# Editing an antibody Fv against a *Nitritalea* sensor protein

The target was the PAS/PAC sensor-containing diguanylate cyclase/phosphodiesterase from *Nitritalea halalkaliphila*.

Target sequence: MLGQLFFRVNSEEELAKSRVLLENLFRNSGSLVYIKDLQGRYQEVNPKWTATTGLSPQDVYQKTDAELFPEEIAAQFMYYDTRVRTHAETLEVEEILEQENSKDTRYFISIKFPLYDGVQTMIGTGASPQKSPTENG

Starting antibody Fv, numbered sequentially along each chain: VH: EVQLVESGGGLVQPGGSLRLSCAASGYTFTDDIINWVRQAPGKGLEWVGWISAKTGRATYAADFKRRFTFSLDTSKSTAYLQMNSLRAEDTAVYYCAKDPSPTPSEPVGEFVWGQGTLVTVSS VL: DIQLTQSPSSLSASVGDRVTITCSASQDIYSVVNWYQQKPGKAPKVLIYFNSKLQSGVPSRFSGSGSGTDFTLTISSLQPEDFATYYCQQIFYPPNTFGQGTKVEIK

Predicted starting complex, target first:
Amino acid sequence: MLGQLFFRVNSEEELAKSRVLLENLFRNSGSLVYIKDLQGRYQEVNPKWTATTGLSPQDVYQKTDAELFPEEIAAQFMYYDTRVRTHAETLEVEEILEQENSKDTRYFISIKFPLYDGVQTMIGTGASPQKSPTENG
Amino acid sequence: EVQLVESGGGLVQPGGSLRLSCAASGYTFTDDIINWVRQAPGKGLEWVGWISAKTGRATYAADFKRRFTFSLDTSKSTAYLQMNSLRAEDTAVYYCAKDPSPTPSEPVGEFVWGQGTLVTVSS
Amino acid sequence: DIQLTQSPSSLSASVGDRVTITCSASQDIYSVVNWYQQKPGKAPKVLIYFNSKLQSGVPSRFSGSGSGTDFTLTISSLQPEDFATYYCQQIFYPPNTFGQGTKVEIK
């Protein structure tokens, strides 16, 4: 569930419209989107993420990167997630996110950021990986 | 070439203070984490803490958080370790070390260590 | 704090031997572990990062393996220049603690 990034309104009708819009943005995004809790467990993934990784939301809910990805890839993700949580910072890093055979490894520029509840307590991390252009230019 | 150079070590009396410097070159200083690690003579490595050169936020190991402070001068690509209320057991070689943040322009990040600076706390 | 225990504390081996050093963590560190070499009077040098990735310029005779709480540094054919003390470090969660070290002596 996305936080209340849109405006707050006095009517239930406008709140419902905001929820639908936020769901449409999340579900129809051309970028991969995921959310993890403070222990690095997946809470939400969007359809683009699922299509890219081949892992359904039901398969990943409450699981860590170590349970889902090859060890060396998972270690990379978990290290940077720890930096985000520890320093409360947004990171932009190049990561391997796609699980293809080793010959076709793809790179992503991942924007990783802390997530807060309505009282400014950190509750996890979010990310929006974007495929890197081919870098042999 | 990525380099970290520590300086500012020396002899200091118990209860004294000393500021160490870690001068960085050969990479984008504001992208990375700077660690401080120490090693008492004949002993193993001890993590003191780290600071984000991007945000200035620091994390300290519990034994140091009241007496040691990290800071930065990004215009000089330099991290500092301020040590206060020094004790004999703080005698050590102090290292700075960077963790990498690989980017499209720097796709192979490196973990790099300086050569260390000796701090001796004795009467 | 996450404790790392290395084994053995020291060893003696001949040139050409296969050497293994283990690092056991007090909890899962998800392979977010580095290995270092330190020669007498010198700064530590990174050999392996993220458990299995070789730092640039490090000879391929060094390798890292393991998962969960148990990790291994392997030197496939010991060379005279490998006389040193070796450390593991977890960088999964602060404080980023080190193992106590393993001293490797060449016979």

All structures and binding changes described here were predicted by computer, and none was measured in the lab.

## Around target Arg83, Glu71 and Met78

In round 1, once heavy-chain p.Asp32Asn was made, the binder was predicted to grip the target about as tightly as its parent, the best design so far. Both Asp and Asn only grazed target Arg83 from CDR-H1, suggesting that the charge here mattered little. The starting design remained the parent.

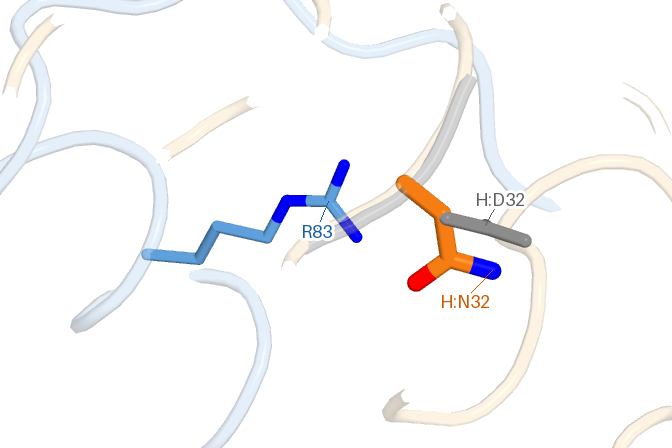
Heavy-chain p.Asp32Asn beside target Arg83, with the old side chain gray, the new one orange and the target blue. Throughout, dashed lines are the polar contacts of just the one model drawn; some don't hold up in repeat predictions, and the text doesn't count them.

Relative to the parent, light-chain p.Ser31Tyr in round 2 made the modelled interaction neither stronger nor weaker. This CDR-L1 serine had hydrogen-bonded to target Glu71, whereas tyrosine lay against target Ala66, Glu71, Ala74 and Ala75. Polar contacts formed nearby, but light-chain Val32 and Phe50 lost some packing, so gains and losses may have cancelled. Serine stayed.

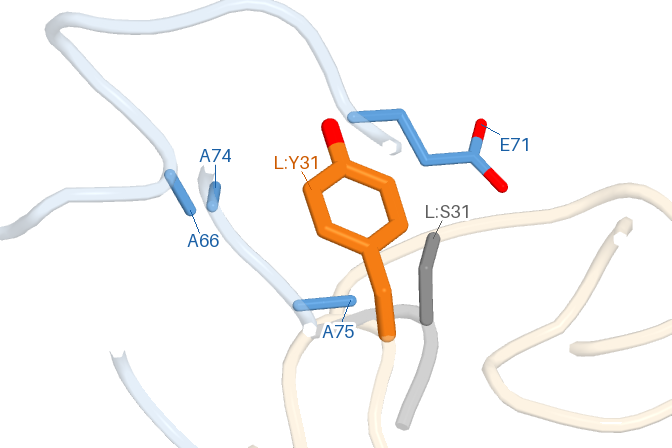
Light-chain p.Ser31Tyr with target Ala66, Glu71, Ala74 and Ala75.

The predicted interface after round 3's light-chain p.Phe92Leu was plausibly more stable, and this design became the parent. Phenylalanine in CDR-L3 had offered only a backbone hydrogen bond to target Thr82. Leucine instead rested against target Met78, probably because its branched aliphatic side chain fitted the flexible, nonpolar methionine better.

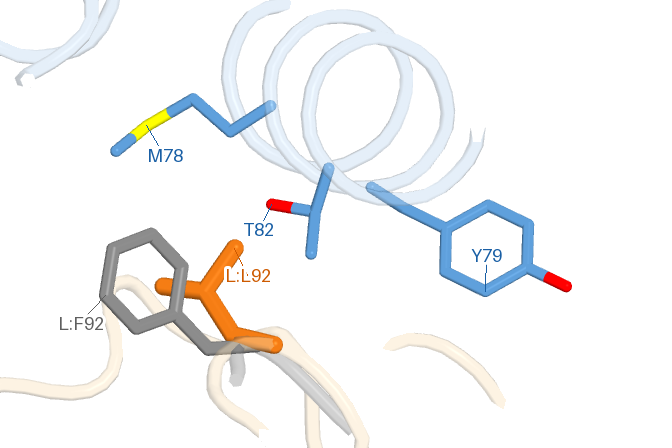
Light-chain p.Phe92Leu with target Met78, Tyr79 and Thr82.

Round 4's light-chain p.Tyr30Gln was expected to weaken the complex and was dropped. Tyrosine had covered target Ala66 and Met78, while glutamine reached only Met78. A polar amide was probably a poorer cover for this hydrophobic patch than a broad ring.

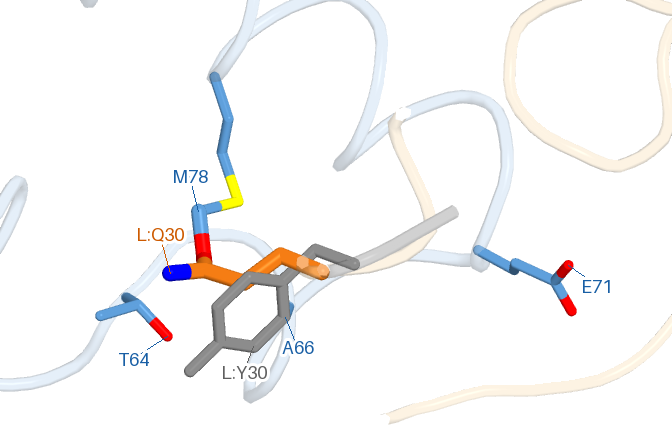
Light-chain p.Tyr30Gln with target Thr64, Ala66, Glu71 and Met78.

With heavy-chain p.Ile33Val in round 5, the binder was predicted to hold the target more tightly than the parent did, and the edit was kept. Valine, one carbon smaller, touched the same target residues, Arg83 and His87. Elsewhere, the backbones of light-chain Ser31 and Gly68 gained hydrogen bonds to target Glu71. The trim may have let the Fv settle differently, since the local contacts did not explain the gain.

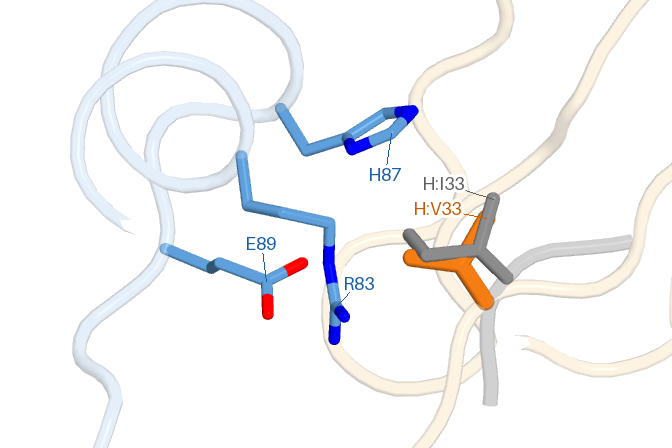
Heavy-chain p.Ile33Val with target Arg83, His87 and Glu89.

## Along the target helix around Tyr79

Compared with the new parent, light-chain p.Ser31Gly in round 6 left the computed interaction about as strong and was not adopted. Glycine gave up serine's side-chain contacts with target Glu71 but kept the backbone hydrogen bond, suggesting that the hydroxyl was dispensable.

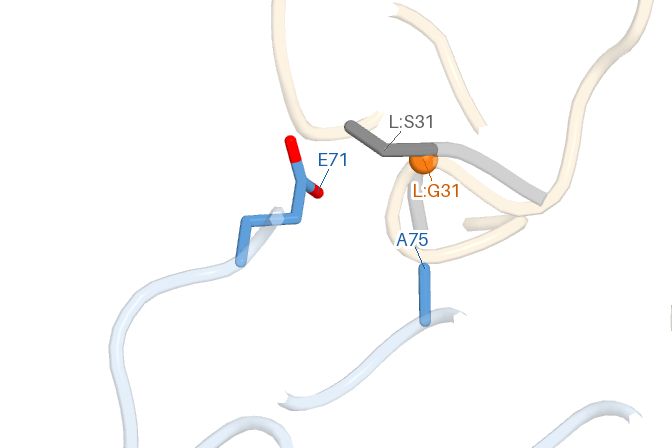
Light-chain p.Ser31Gly with target Glu71 and Ala75.

After heavy-chain p.Asp99Glu in round 7, the modelled interface was plausibly less stable, so aspartate stayed. This CDR-H3 aspartate had both hydrogen-bonded to and packed against target Tyr79. Glutamate kept the bond and added a salt bridge to target Arg83, but the packing disappeared, as did backbone bonds from light-chain Ser31 and Leu92. The extra length may have disturbed the fit more than the charge pair helped.

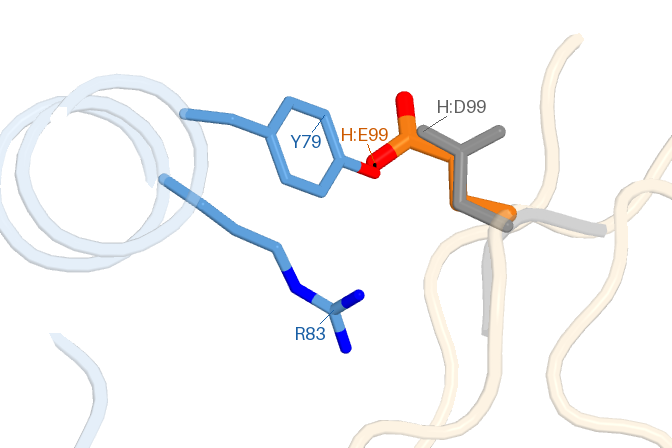
Heavy-chain p.Asp99Glu with target Tyr79 and Arg83.

Round 8's heavy-chain p.Asp32Asn and p.Pro100Gly were together expected to leave the complex about as stable, and neither was kept. Heavy-chain position 32 still only brushed target Arg83, and glycine lost proline's backbone hydrogen bond to that arginine. New contacts may have compensated: heavy-chain Asp99 formed a salt bridge with it, and heavy-chain Trp50 reached target Tyr79 and Thr82.

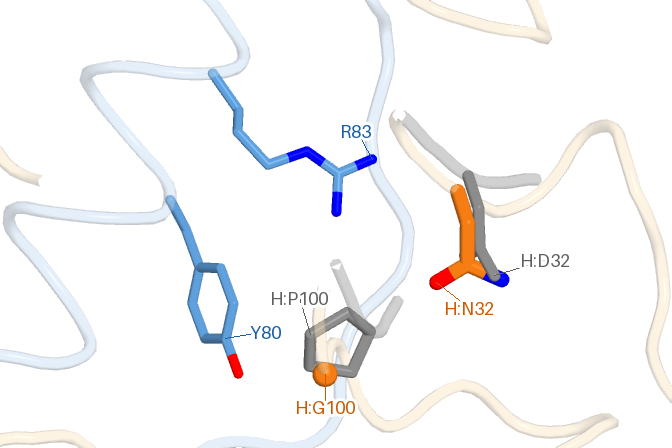
Heavy-chain p.Pro100Gly and p.Asp32Asn with target Tyr80 and Arg83.

Once heavy-chain p.Asp32Trp and light-chain p.Phe50Ser were made in round 9, the predicted grip was far looser than the parent's, and both were discarded. The phenylalanine in CDR-L2 had lain against target Gln76 and Tyr79, while the aspartate had hardly met the target. The edited binder could not be placed reliably, so its contacts were unknown. Losing that ring, adding a bulky tryptophan, or both could have been responsible.

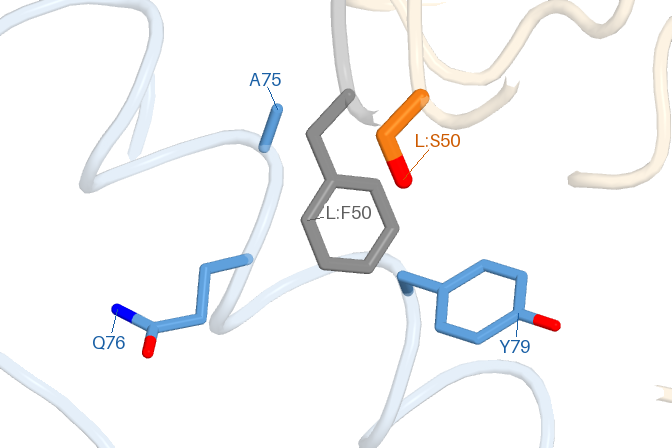
Light-chain p.Phe50Ser with target Ala75, Gln76 and Tyr79.

## The helix ends, near target Glu71 and His87

Relative to the parent, light-chain p.Tyr30Leu in round 10 made the predicted interaction weaker and was rejected. Leucine touched target Ala66 and Met78 just as tyrosine had, so the contacts gave no explanation. Taken with the glutamine result, this suggested that tyrosine's shape or hydroxyl offered something beyond hydrophobicity.

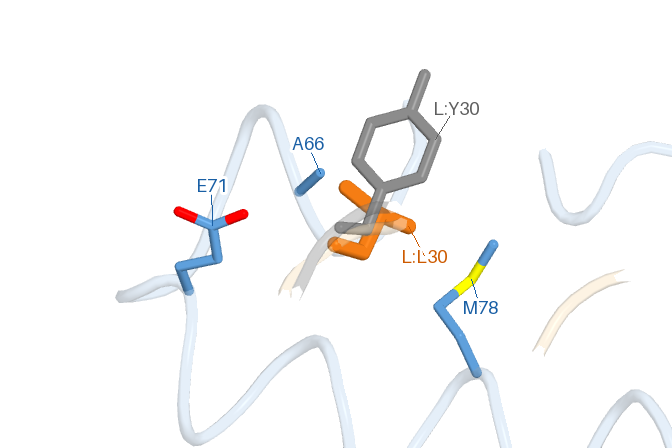
Light-chain p.Tyr30Leu with target Ala66, Glu71 and Met78.

The computed interface after round 11's heavy-chain p.Thr55Phe looked far less stable, and threonine was retained. Both residues leaned on target Glu89 from CDR-H2, but phenylalanine had no hydroxyl to bond with the backbone of target His87. Neighbouring heavy-chain Lys54 also lost its bond to the backbone of target Thr90. The large ring probably disrupted a close polar fit.

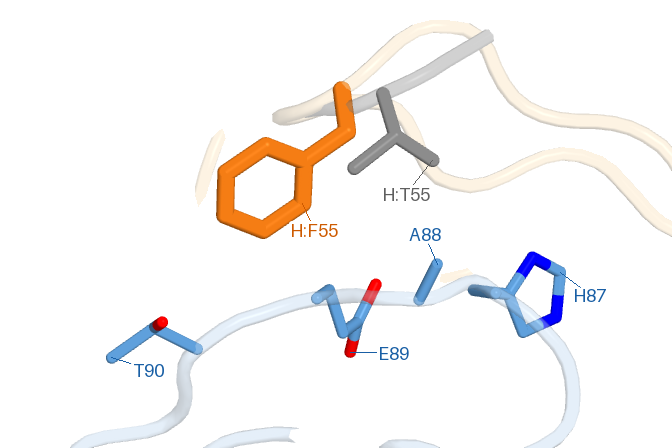
Heavy-chain p.Thr55Phe with target His87, Ala88, Glu89 and Thr90.

In round 12, heavy-chain p.Asp99Glu with light-chain p.Ser31Lys was expected to weaken the complex, and the parent stood. Glutamate kept its predecessor's contacts with target Tyr79 and formed a salt bridge with target Arg83. Lysine replaced serine's hydrogen bonds to target Glu71 with another salt bridge. Because the glutamate edit had been unfavorable alone, lysine's own effect remained unclear.

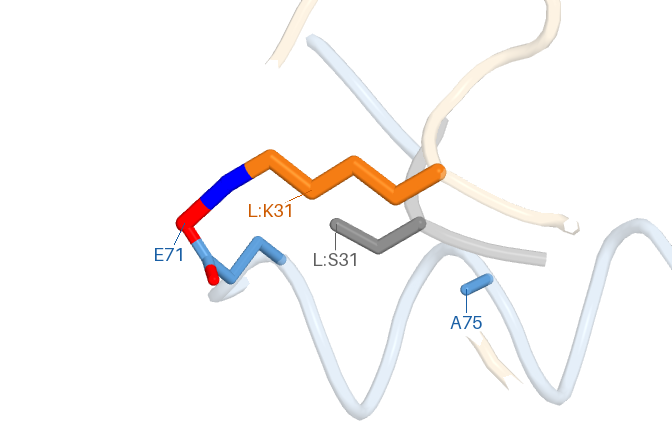
Light-chain p.Ser31Lys with target Glu71 and Ala75.

With heavy-chain p.Ser52Glu in round 13, the binder was predicted to hold on more loosely than the parent, so serine stayed. Glutamate traded serine's hydrogen bond to target Glu89 for a salt bridge with target Arg83, while heavy-chain Lys54 and Thr55 lost their bonds to the target backbone. A longer, negative side chain near target Glu89 may have unsettled CDR-H2.

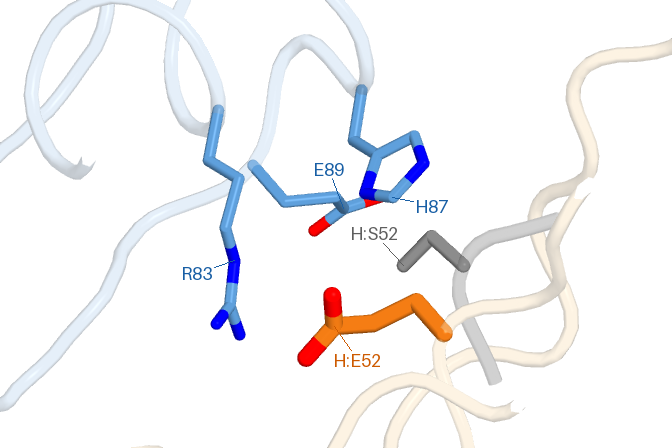
Heavy-chain p.Ser52Glu with target Arg83, His87 and Glu89.

## The helix face and the CDR-L1 edge

Against the parent, round 14's heavy-chain p.Trp50Tyr and light-chain p.Phe50Leu made the modelled interaction neither stronger nor weaker, and they were set aside. Tyrosine still met target Thr86 and His87, though without tryptophan's hydrogen bond to His87 or its contact with target Arg83. Leucine preserved the packing against target Gln76 and Tyr79. Both sites seemed to tolerate another sizeable, largely nonpolar side chain.

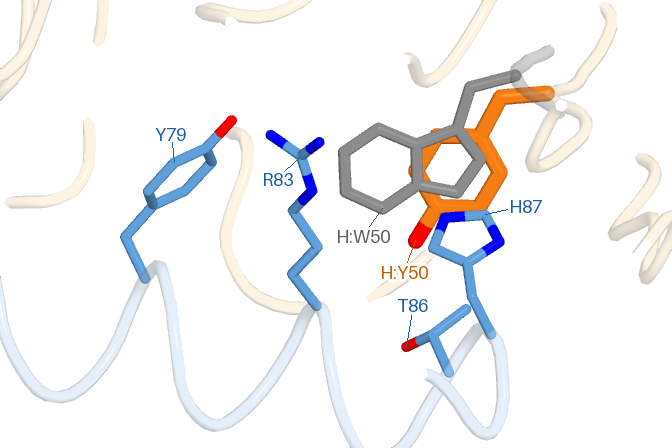
Heavy-chain p.Trp50Tyr with target Tyr79, Arg83, Thr86 and His87.

After heavy-chain p.Ala53Pro and light-chain p.Ile91Leu in round 15, the predicted interface was plausibly more stable, and both were carried forward. Neither alanine nor proline made a lasting target contact, and leucine sat against target Tyr79 as isoleucine had. Heavy-chain Trp50 newly reached target Thr82, and light-chain Tyr30 reached target Glu71. Proline may have stiffened CDR-H2, or leucine may have fitted better, but neither was tried alone.

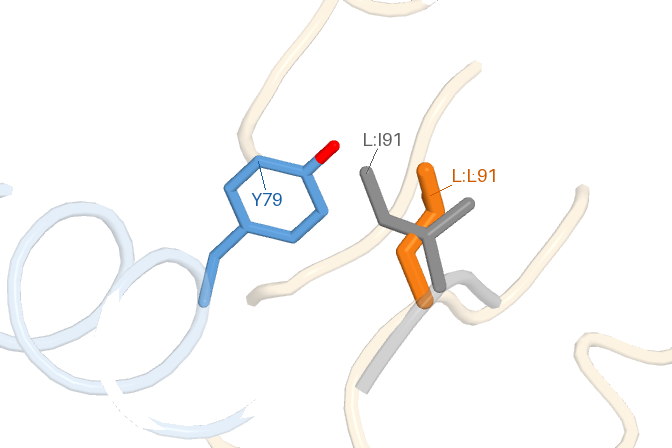
Light-chain p.Ile91Leu with target Tyr79.

Round 16's light-chain p.Ser31His was expected to weaken the complex and was dropped. Histidine kept a side-chain hydrogen bond to target Glu71 and also touched target Glu72, but the backbone bonds from light-chain positions 31 and 68 to Glu71 vanished. Their loss may have mattered more than size itself: glycine had preserved them, and tyrosine had been tolerated in a parent that lacked them.

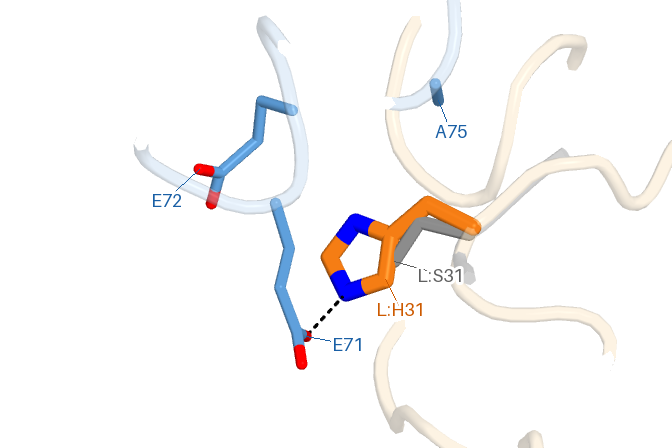
Light-chain p.Ser31His with target Glu71, Glu72 and Ala75.

Once heavy-chain p.Asp99Glu and light-chain p.Tyr30Lys were made in round 17, the binder was predicted to grip far more loosely than the parent, and neither was kept. Glutamate retained the hydrogen bond to target Tyr79 without the packing. Lysine touched target Met78 but lost tyrosine's contacts with target Ala66 and Glu71. Both positions had been sensitive before, so both edits may have contributed.

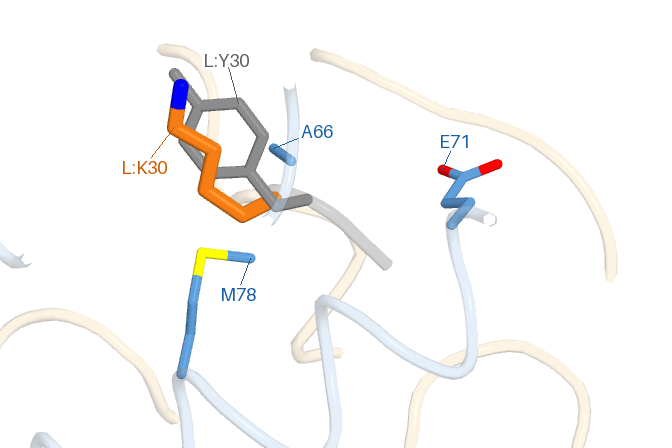
Light-chain p.Tyr30Lys with target Ala66, Glu71 and Met78.

## The whole interface

The best design came from round 15 and carried heavy-chain p.Ile33Val and p.Ala53Pro with light-chain p.Ile91Leu and p.Phe92Leu. It was predicted to bind far better than the starting design, with moderate confidence in the modelled interface.

Final sequence: VH: EVQLVESGGGLVQPGGSLRLSCAASGYTFTDDVINWVRQAPGKGLEWVGWISPKTGRATYAADFKRRFTFSLDTSKSTAYLQMNSLRAEDTAVYYCAKDPSPTPSEPVGEFVWGQGTLVTVSS VL: DIQLTQSPSSLSASVGDRVTITCSASQDIYSVVNWYQQKPGKAPKVLIYFNSKLQSGVPSRFSGSGSGTDFTLTISSLQPEDFATYYCQQLLYPPNTFGQGTKVEIK

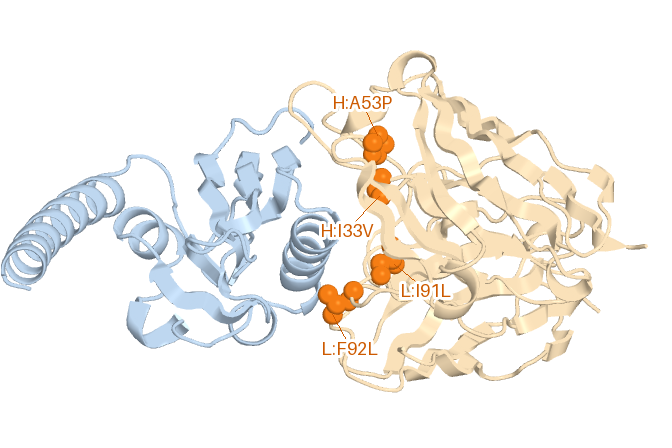
The final complex, with the target pale blue, the binder pale orange and the side chains that differ from the start as orange spheres.

The predictions favored close, mostly nonpolar packing along the target helix. On the light chain, this meant Tyr30 over target Ala66 and Met78, Leu92 against target Met78, and sizeable hydrophobic residues at 50 and 91 against target Tyr79. On the heavy chain, it meant a compact Val33 and an aromatic residue at 50 beside target His87.

For polar contacts, they favored short side chains. Heavy-chain Ser52 and Thr55 suited the stretch from target His87 to Glu89, and heavy-chain Asp99 suited target Tyr79. Serine or glycine at light-chain 31 kept the backbone bonded to target Glu71.

They disfavored replacing light-chain Tyr30, putting histidine at light-chain 31, adding a bulky ring at heavy-chain 55, and lengthening heavy-chain 52 or 99 to glutamate, even when that created a salt bridge with target Arg83.